Designing a minibinder for a DUF982 domain-containing protein

The target is a DUF982 domain-containing protein from Alphaproteobacteria.

Target sequence: MIEVNWGETITLYAPKYKKIEHFRTIEKAQYWLRCKWPEMTAQRSEALLKTQLAMDCLIPVGEAKNAFITAAHAAGYSTRTAT

Starting binder: SNKETKRVIKSLKKQTEILLKQALTSPDAALKSFIELFRQAYAEAVKQGNLELQLAIRKENRKSKRRMLKLVRAVKRAAA

Predicted complex (target, then binder):
């Protein structure tokens, strides 16, 4: 079974706290959205939905990735992607 | 509507049965077609703004995907 990951690493940076967190898998992103997110925004809810849809093979992983990045920006994170 | 939702789900169930039969001889092709079938149905439900249908497709996809993956794995195991 092929694992559901982004194919690249998304790095979140919170400048105020000098904290860097790396996200290679959709599962880790979902856990952070659910359990470690700083704000309960509409963008967080959209990212939770899109990550679940991608894990269910109903949308491309790229759509879930974009929704996660959007939620991160809305929560005040800077983001970076690297293969 | 509820009537359209029932019609679409019935169609997805029928097409799933056809793909399960295909998986007996062409498991990778059947799985690919299964995923595309549900992606197309879900995308159309989104385009229509039909939230009831979107939820129904997600539910049916989980049930049918479990069946499809079980069969594909069994066929590949028997061929190895």
């Amino acid at each position: 079974m092929i694992e559901v990951n982004w194919g690249e690493t998304i790095t979140l940076y919170a400048p105020k706290y000098k904290k860097i967190e790396h996200f290679r898998t959709i599962e880790k992103a979902q856990y952070w959205l659910r359990c470690k997110w700083p704000e309960m925004t509409a963008q967080r809810s959209e990212a939770l939905l899109k990550t679940q849809l991608a894990m269910d093979c109903l949308i491309p992983v790229g759509e879930a990735k974009n929704a996660f990045i959007t939620a991160a920006h809305a929560a005040g994170y800077s983001t970076r992607t690297a293969t | 509507s509820n009537k359209e939702t029932k019609r679409v789900i019935k169609s997805l169930k029928k097409q799933t049965e056809i793909l399960l039969k295909q998986a007996l001889t062409s498991p990778d092709a059947a799985l690919k077609s299964f995923i595309e079938l549900f992606r197309q149905a879900y995308a159309e439900a989104v385009k229509q703004g039909n939230l009831e249908l979107q939820l129904a497709i997600r539910k049916e996809n989980r049930k049918s995907k479990r069946r499809m993956l079980k069969l594909v794995r069994a066929v590949k195991r028997a061929a190895a």

All structures and binding outcomes here are computed predictions, and none has been measured.

1. What happens when the binder's Ile35 goes to Leu, Tyr42 to Lys and Arg73 to Trp? This mutant scores far below the starting design, which remains the baseline, and it cannot be placed reliably on the target. Tyr42, on the binder's second helix, rests against the target's Leu53, Leu58 and Ile59, while Ile35 and Arg73 only graze the target. Putting a charge on that greasy patch is a plausible cause, though the swaps are not tested separately.

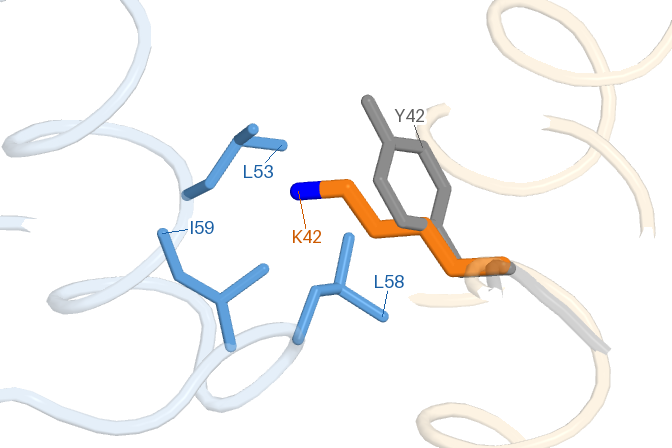
Tyr42 to Lys, laid onto the earlier pose beside Leu53, Leu58 and Ile59, with the old side chain gray, the new one orange and target residues blue. Each close-up shows one of several predicted models, with close polar atoms joined by dashes; the text follows the consensus of the predictions, so the two can differ.

2. How does the binder respond to a single swap, Arg39 to Trp? It is predicted to bind much worse. In the baseline, Arg39 on the second helix hydrogen-bonds to the backbone of the target's Cys57 and leans on Leu58. With Trp, no dependable binding arrangement emerges, perhaps because the broad, rigid ring does not fit against this target loop.

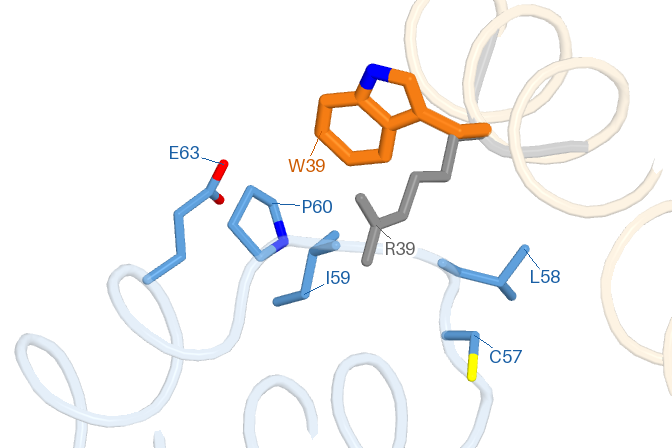
Arg39 to Trp, laid onto the earlier pose near target residues Cys57 to Pro60.

3. What about Ile35 to Leu, Phe38 to Leu and Tyr42 to Asp, all on the second helix? The modelled interaction gets much weaker, and the binder's position becomes uncertain. Ile35 and Phe38 only brush the target's Cys57 and Leu58, respectively, so suspicion falls on Tyr42, whose nonpolar neighbours would poorly suit a charged Asp. However, both mutants that put a charge there also carry Leu35, which could share the blame.

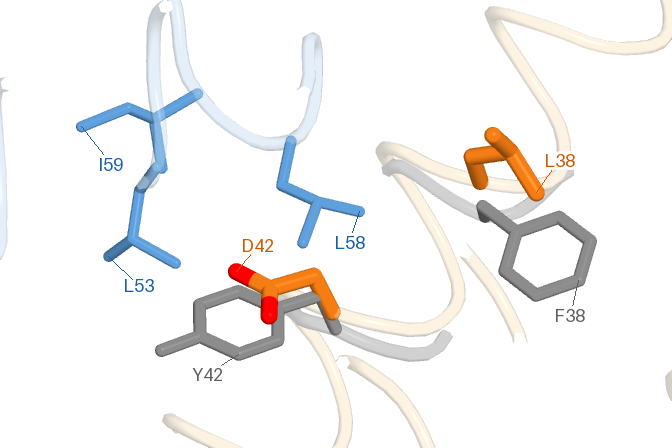
Tyr42 to Asp and Phe38 to Leu, laid onto the earlier pose by the target's Leu53, Leu58 and Ile59.

4. Where do Lys32 to Arg and Lys65 to Met take the design? The mutant scores above the baseline and replaces it, so both swaps carry forward. On the third helix, Lys65 only skims the target's Met55, Asp56 and Cys57, whereas Met65 settles against Cys57. An uncharged, flexible side chain may be a better partner for cysteine. Position 32 has no lasting contact before or after, although a contribution from it cannot be excluded.

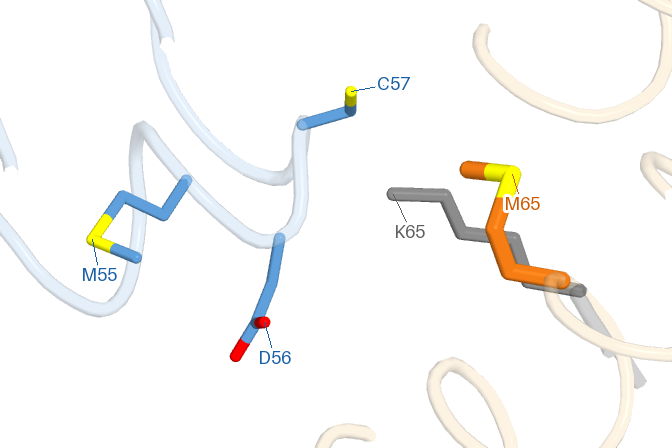
Lys65 to Met, with the target's Met55, Asp56 and Cys57.

5. What comes of Arg39 to Glu together with Arg58 to Tyr? Predicted binding is far worse, and no trustworthy complex forms. Glu cannot donate the hydrogen bond that Arg39 makes to the backbone of the target's Cys57. The binder's Arg58, on the third helix, lies along the target's Leu53 and Leu58, where a stiff ring may fit less well. Either swap could be responsible.

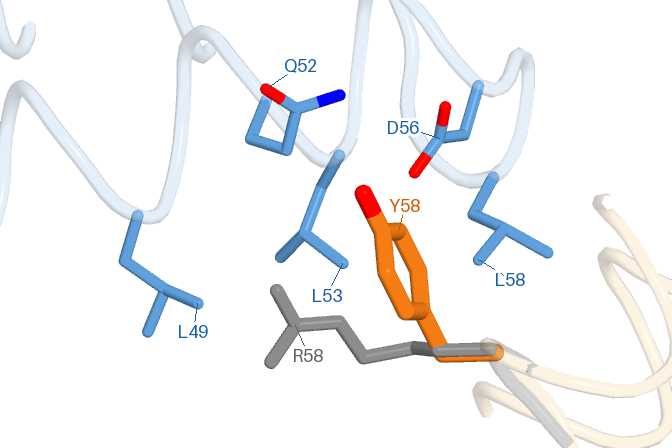
Arg58 to Tyr, laid onto the earlier pose near the target's Leu53, Asp56 and Leu58.

6. How do Arg32 to Gln, Glu44 to Lys and Met65 to Arg fare? Together they score below the baseline. Positions 32 and 44 stay clear of the target, while position 65 trades its contact with the target's Cys57 for one with Asp56. Arg beside Asp sounds attractive, but no salt bridge appears between them. The result is consistent with an uncharged residue suiting position 65 in this pose, without proving it.

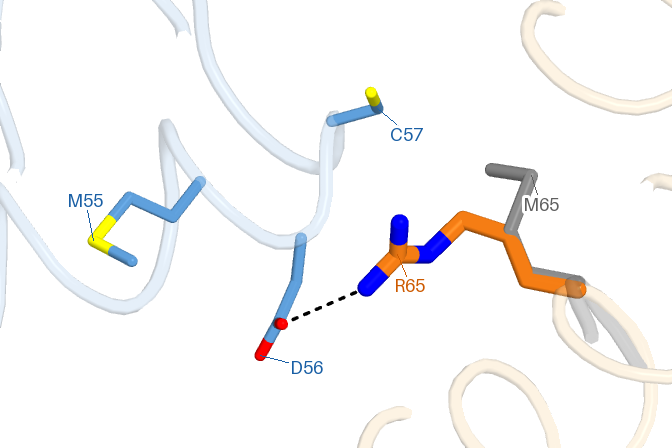
Met65 to Arg, beside the target's Met55, Asp56 and Cys57.

7. And if Met65 to Arg is paired with Arg39 to His? The modelled interaction weakens sharply, leaving the binding geometry unresolved. Both original residues touch the target's Cys57, and Arg39 also meets Leu58. Since the previous mutant keeps a defined pose with Arg65, His39 is the likelier disruption. Its short, rigid side chain may be unable to reproduce the reach of Arg.

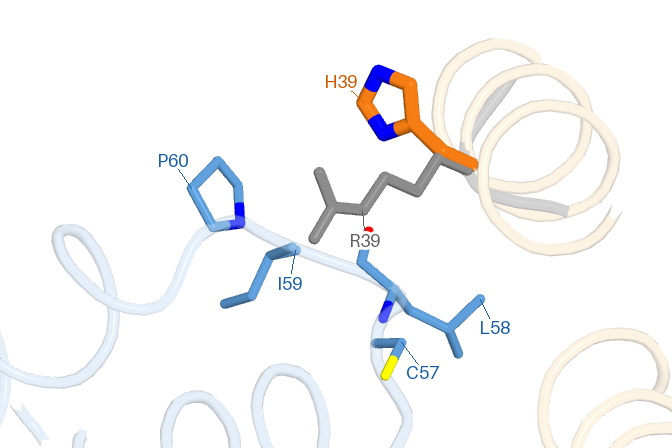
Arg39 to His, laid onto the earlier pose along target residues Cys57 to Pro60.

8. What is the effect of Lys14 to Glu, Arg39 to Met and Leu71 to Val? This mutant lands far below the baseline, with no convincing placement on the target. Only Arg39 is an interface residue, and Met keeps much of its length but cannot supply its side-chain hydrogen bond to the target's Cys57. The other swaps could act indirectly, as Val, for example, is less comfortable in a helix than Leu.

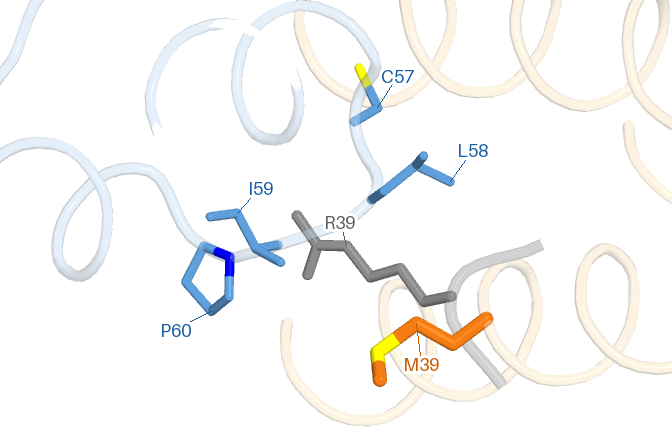
Arg39 to Met, with the target's Cys57, Leu58, Ile59 and Pro60.

9. What do Lys6 to Glu, Arg32 to Lys and Phe34 to Tyr do? The mutant scores about level with the baseline, and the swaps are not kept. None of these positions holds a steady contact with the target, before or after. Elsewhere, a salt bridge between the binder's Arg62 and the target's Asp56 disappears, which suggests that this pairing matters little here.

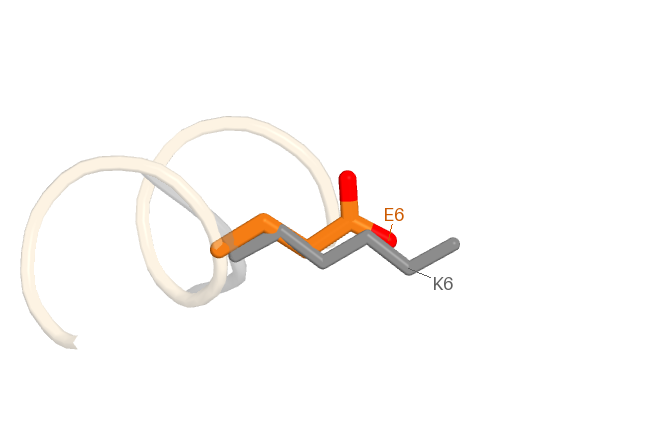
Lys6 to Glu, with no target residue near enough to be drawn.

10. What happens with Arg39 to Ala alone? The binder is predicted to bind better, and this becomes the baseline. The pose shifts: the hydrogen bond to the target's Cys57 now runs from backbone to backbone, and Ala39 touches Ile59. The binder's Asp28 and Arg32 reach the target's N-terminal loop, with Asp28 against Asn5, and Arg32 bonding to the Asn5 backbone and lying on Trp6. In exchange, the binder's Tyr42 and Arg58 leave Leu53, and its Asn61 leaves Leu58. A small side chain seems to let the second helix sit closer, an option that the larger replacements would not offer.

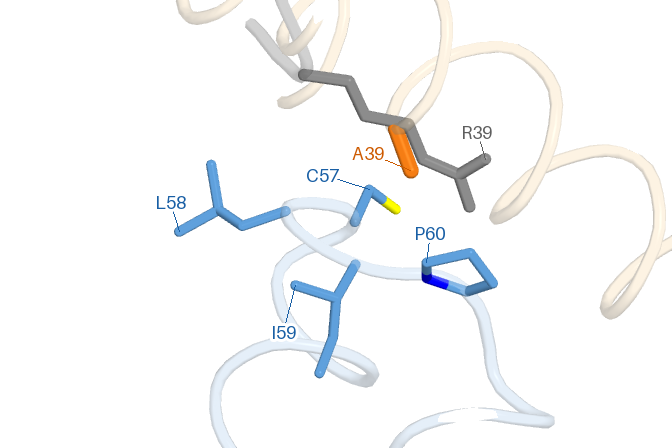
Arg39 to Ala, against target residues Cys57 to Pro60.

11. How does the design take Ala39 to Trp with Asn61 to Asp? It scores far below the baseline and loses its well-defined pose. Ala39 sits close to the target's Cys57 and Ile59, probably leaving no room for Trp, which is also costly on its own in the second mutant. Asp61 may add to the problem by placing a charge where the binder's neutral Asn touches Cys57.

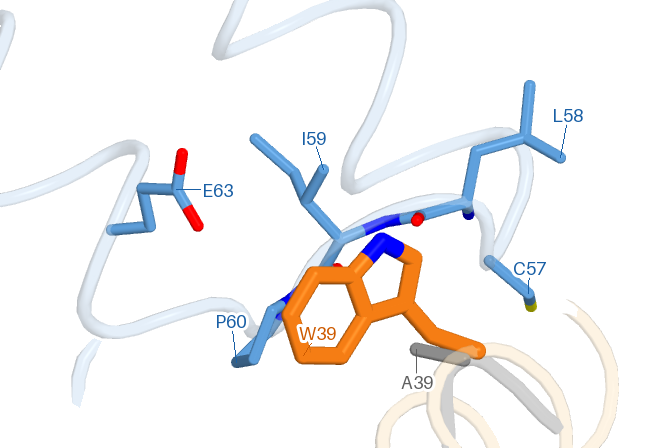
Ala39 to Trp, laid onto the earlier pose near target residues Cys57 to Pro60.

12. What follows from the second-helix swaps Asp28 to Glu, Ile35 to Val and Glu36 to Lys? The modelled interaction gets weaker. Ile35 spans the target's Val4, Cys57 and Val61, but the shorter Val keeps only Cys57. Position 28 lets go of Asn5, and position 36 of Pro60. As the pose shifts, Arg32 loses Asn5, Trp6 and Val61, while the binder's Tyr42 and Arg58 return to Leu53. That trade suggests the region around the N-terminal loop is worth more than Leu53.

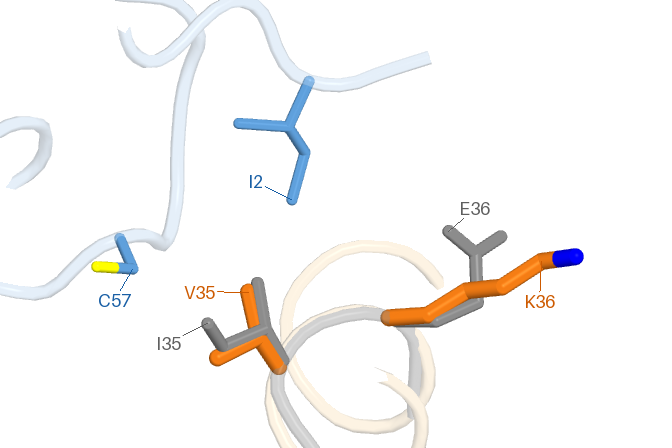
Ile35 to Val and Glu36 to Lys, with the old binder laid onto the new pose near the target's Ile2 and Cys57.

13. What if Arg32 goes to Met, Arg58 to Gly and Asn61 to Leu? The mutant is predicted to bind far worse, and where it would sit is unclear. In the baseline, the binder's Arg32 and Arg58 hydrogen-bond to the target's backbone at Asn5 and Asp56, respectively, and its Asn61 touches Cys57. Neither Met nor Gly has a side chain that can make such bonds, and Gly may also loosen the third helix. The individual costs cannot be separated.

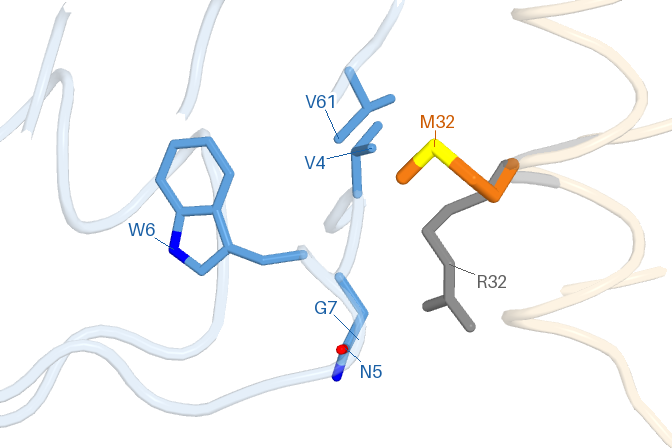
Arg32 to Met, laid onto the earlier pose by the target's Asn5, Trp6 and Val61.

14. How do Phe34 to Leu and Ala39 to Ile compare with the baseline? They score far below it, with no credible docking arrangement. Phe34 touches the target's Cys57, and Leu may not reach as far. Ile branches right next to the backbone, so it probably crowds the spot where Ala39 approaches Cys57 and Ile59. Extra hydrophobic bulk need not help where space is tight.

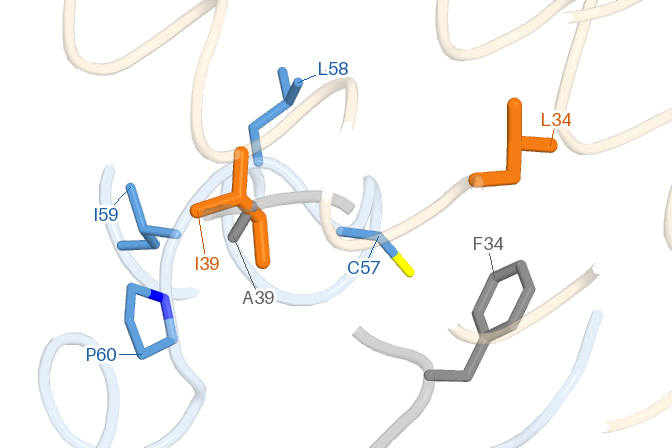
Ala39 to Ile and Phe34 to Leu, with target residues Cys57 to Pro60.

15. What results from Thr16 to Val plus Arg32 to Gln? The modelled interaction becomes much weaker, and the binder adopts a different pose. Position 16, on the first helix, is away from the target in both designs. Gln32 keeps none of the contacts Arg makes with the target's Asn5, Trp6 and Val61, possibly because it is shorter and uncharged. Position 32 accepts Lys in the earlier pose, but appears more demanding now that it lies in the interface.

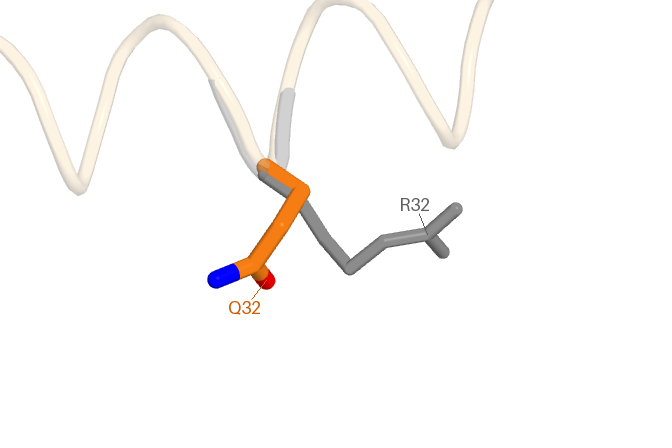
Arg32 to Gln, with the old binder laid onto the new pose and no target residue close enough to draw.

16. What do Lys3 to Ser, Glu4 to His and Glu36 to Asp bring? The mutant scores far above the baseline, and all three swaps carry forward. Ser3 and His4, on the first helix, have no stable target contact. Asp36 keeps the contact with the target's Pro60 and adds a hydrogen bond to the backbone of Val61. Ala39 also gains Leu58, while Phe34 eases off Cys57. The shorter acid may be better placed to accept a backbone hydrogen bond, making it the likeliest contributor, though it is not tested alone.

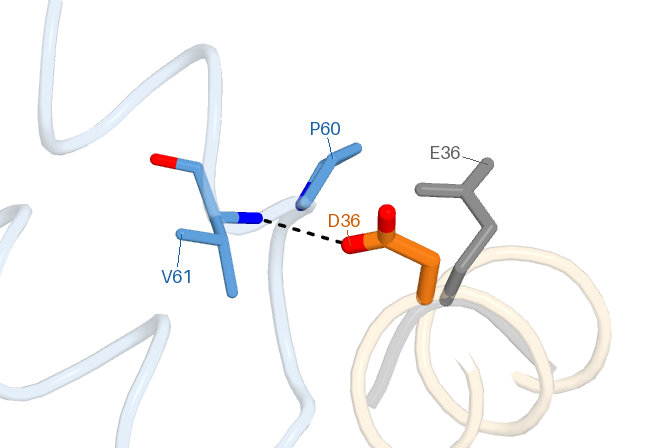
Glu36 to Asp, beside the target's Pro60 and Val61.

17. What becomes of the design with Phe34 to Trp, Leu69 to Ala and Arg73 to Pro? Predicted binding is far worse. Leu69 and Arg73, on the third helix, both lie against the target's Ile2, and their replacements lose it. Ala is probably too short, and Pro tends to break helices. Trp34 loses even the glancing contact of Phe with Cys57. The pose also shifts, taking Asp28 off Asn5 and Arg32 off Trp6 and Val61.

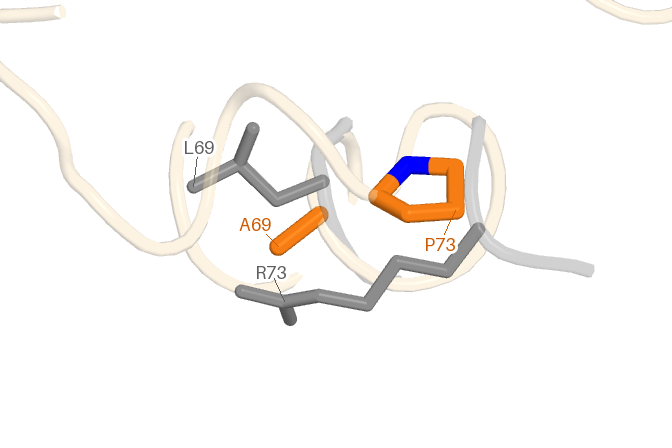
Arg73 to Pro and Leu69 to Ala, with the old binder laid onto the new pose and no target residue within drawing range.

18. How do Ile35 to Glu, Tyr42 to Phe and Leu69 to Ile play out? The mutant falls far below the baseline, and its placement is unreliable. Ile35 nestles among the target's Val4, Cys57 and Val61, where burying a charge would be expensive. The other swaps look milder, but they could disturb the contact of Tyr42 with Leu58 and of Leu69 with Ile2.

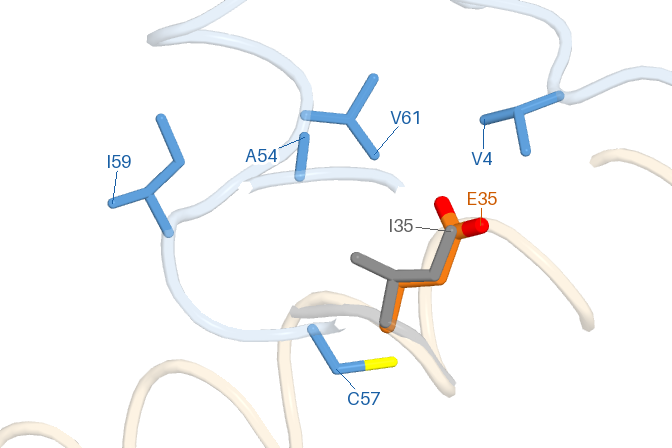
Ile35 to Glu, laid onto the earlier pose among the target's Val4, Cys57 and Val61.

The best design overall is mutant 16, which is predicted to bind far better than the start and has a confidently modelled interface. It differs from the start at Ser3, His4, Arg32, Asp36, Ala39 and Met65, although Met65 is no longer among the steady contacts.

Final binder: SNSHTKRVIKSLKKQTEILLKQALTSPDAALRSFIDLFAQAYAEAVKQGNLELQLAIRKENRKSMRRMLKLVRAVKRAAA

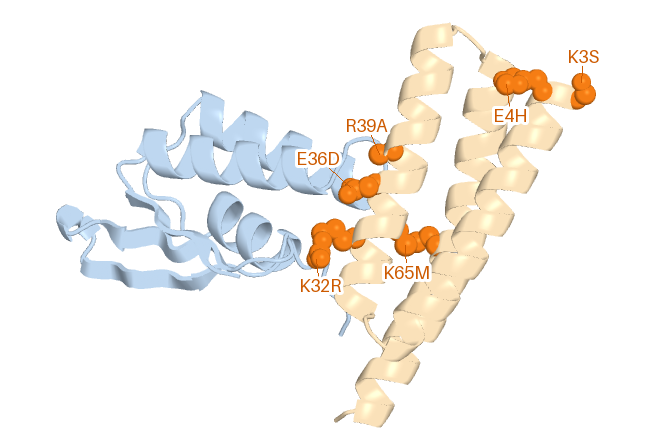
The final complex, with the target pale blue, the binder pale orange and the side chains that differ from the start as orange spheres.

So what does this target want from a binder? The predictions favor one that covers both the Cys57 to Pro60 loop and the N-terminal loop, mainly with its second helix. The firmest preference, backed by a single swap, is for a small Ala at binder position 39, which bonds backbone to backbone with Cys57. Around it, they favor a hydrophobic Ile35 among the target's Val4, Cys57 and Val61, a short acidic Asp36 at the Val61 backbone, a long Arg32 reaching Asn5 and Trp6, Asp28 beside Asn5, and an aromatic Tyr42 on Leu58.

On the binder's third helix, the models favor keeping Arg58 for the backbone of the target's Asp56, a neutral Asn61 against Cys57, and Leu69, Val72 and Arg73 around Ile2. They argue against Trp or Ile at 39, charges at 35 or 42, trimming the side chains that reach the N-terminal loop, and Gly or Pro in the third helix. Most of these preferences come from combined swaps, so they are less certain than the case for Ala39.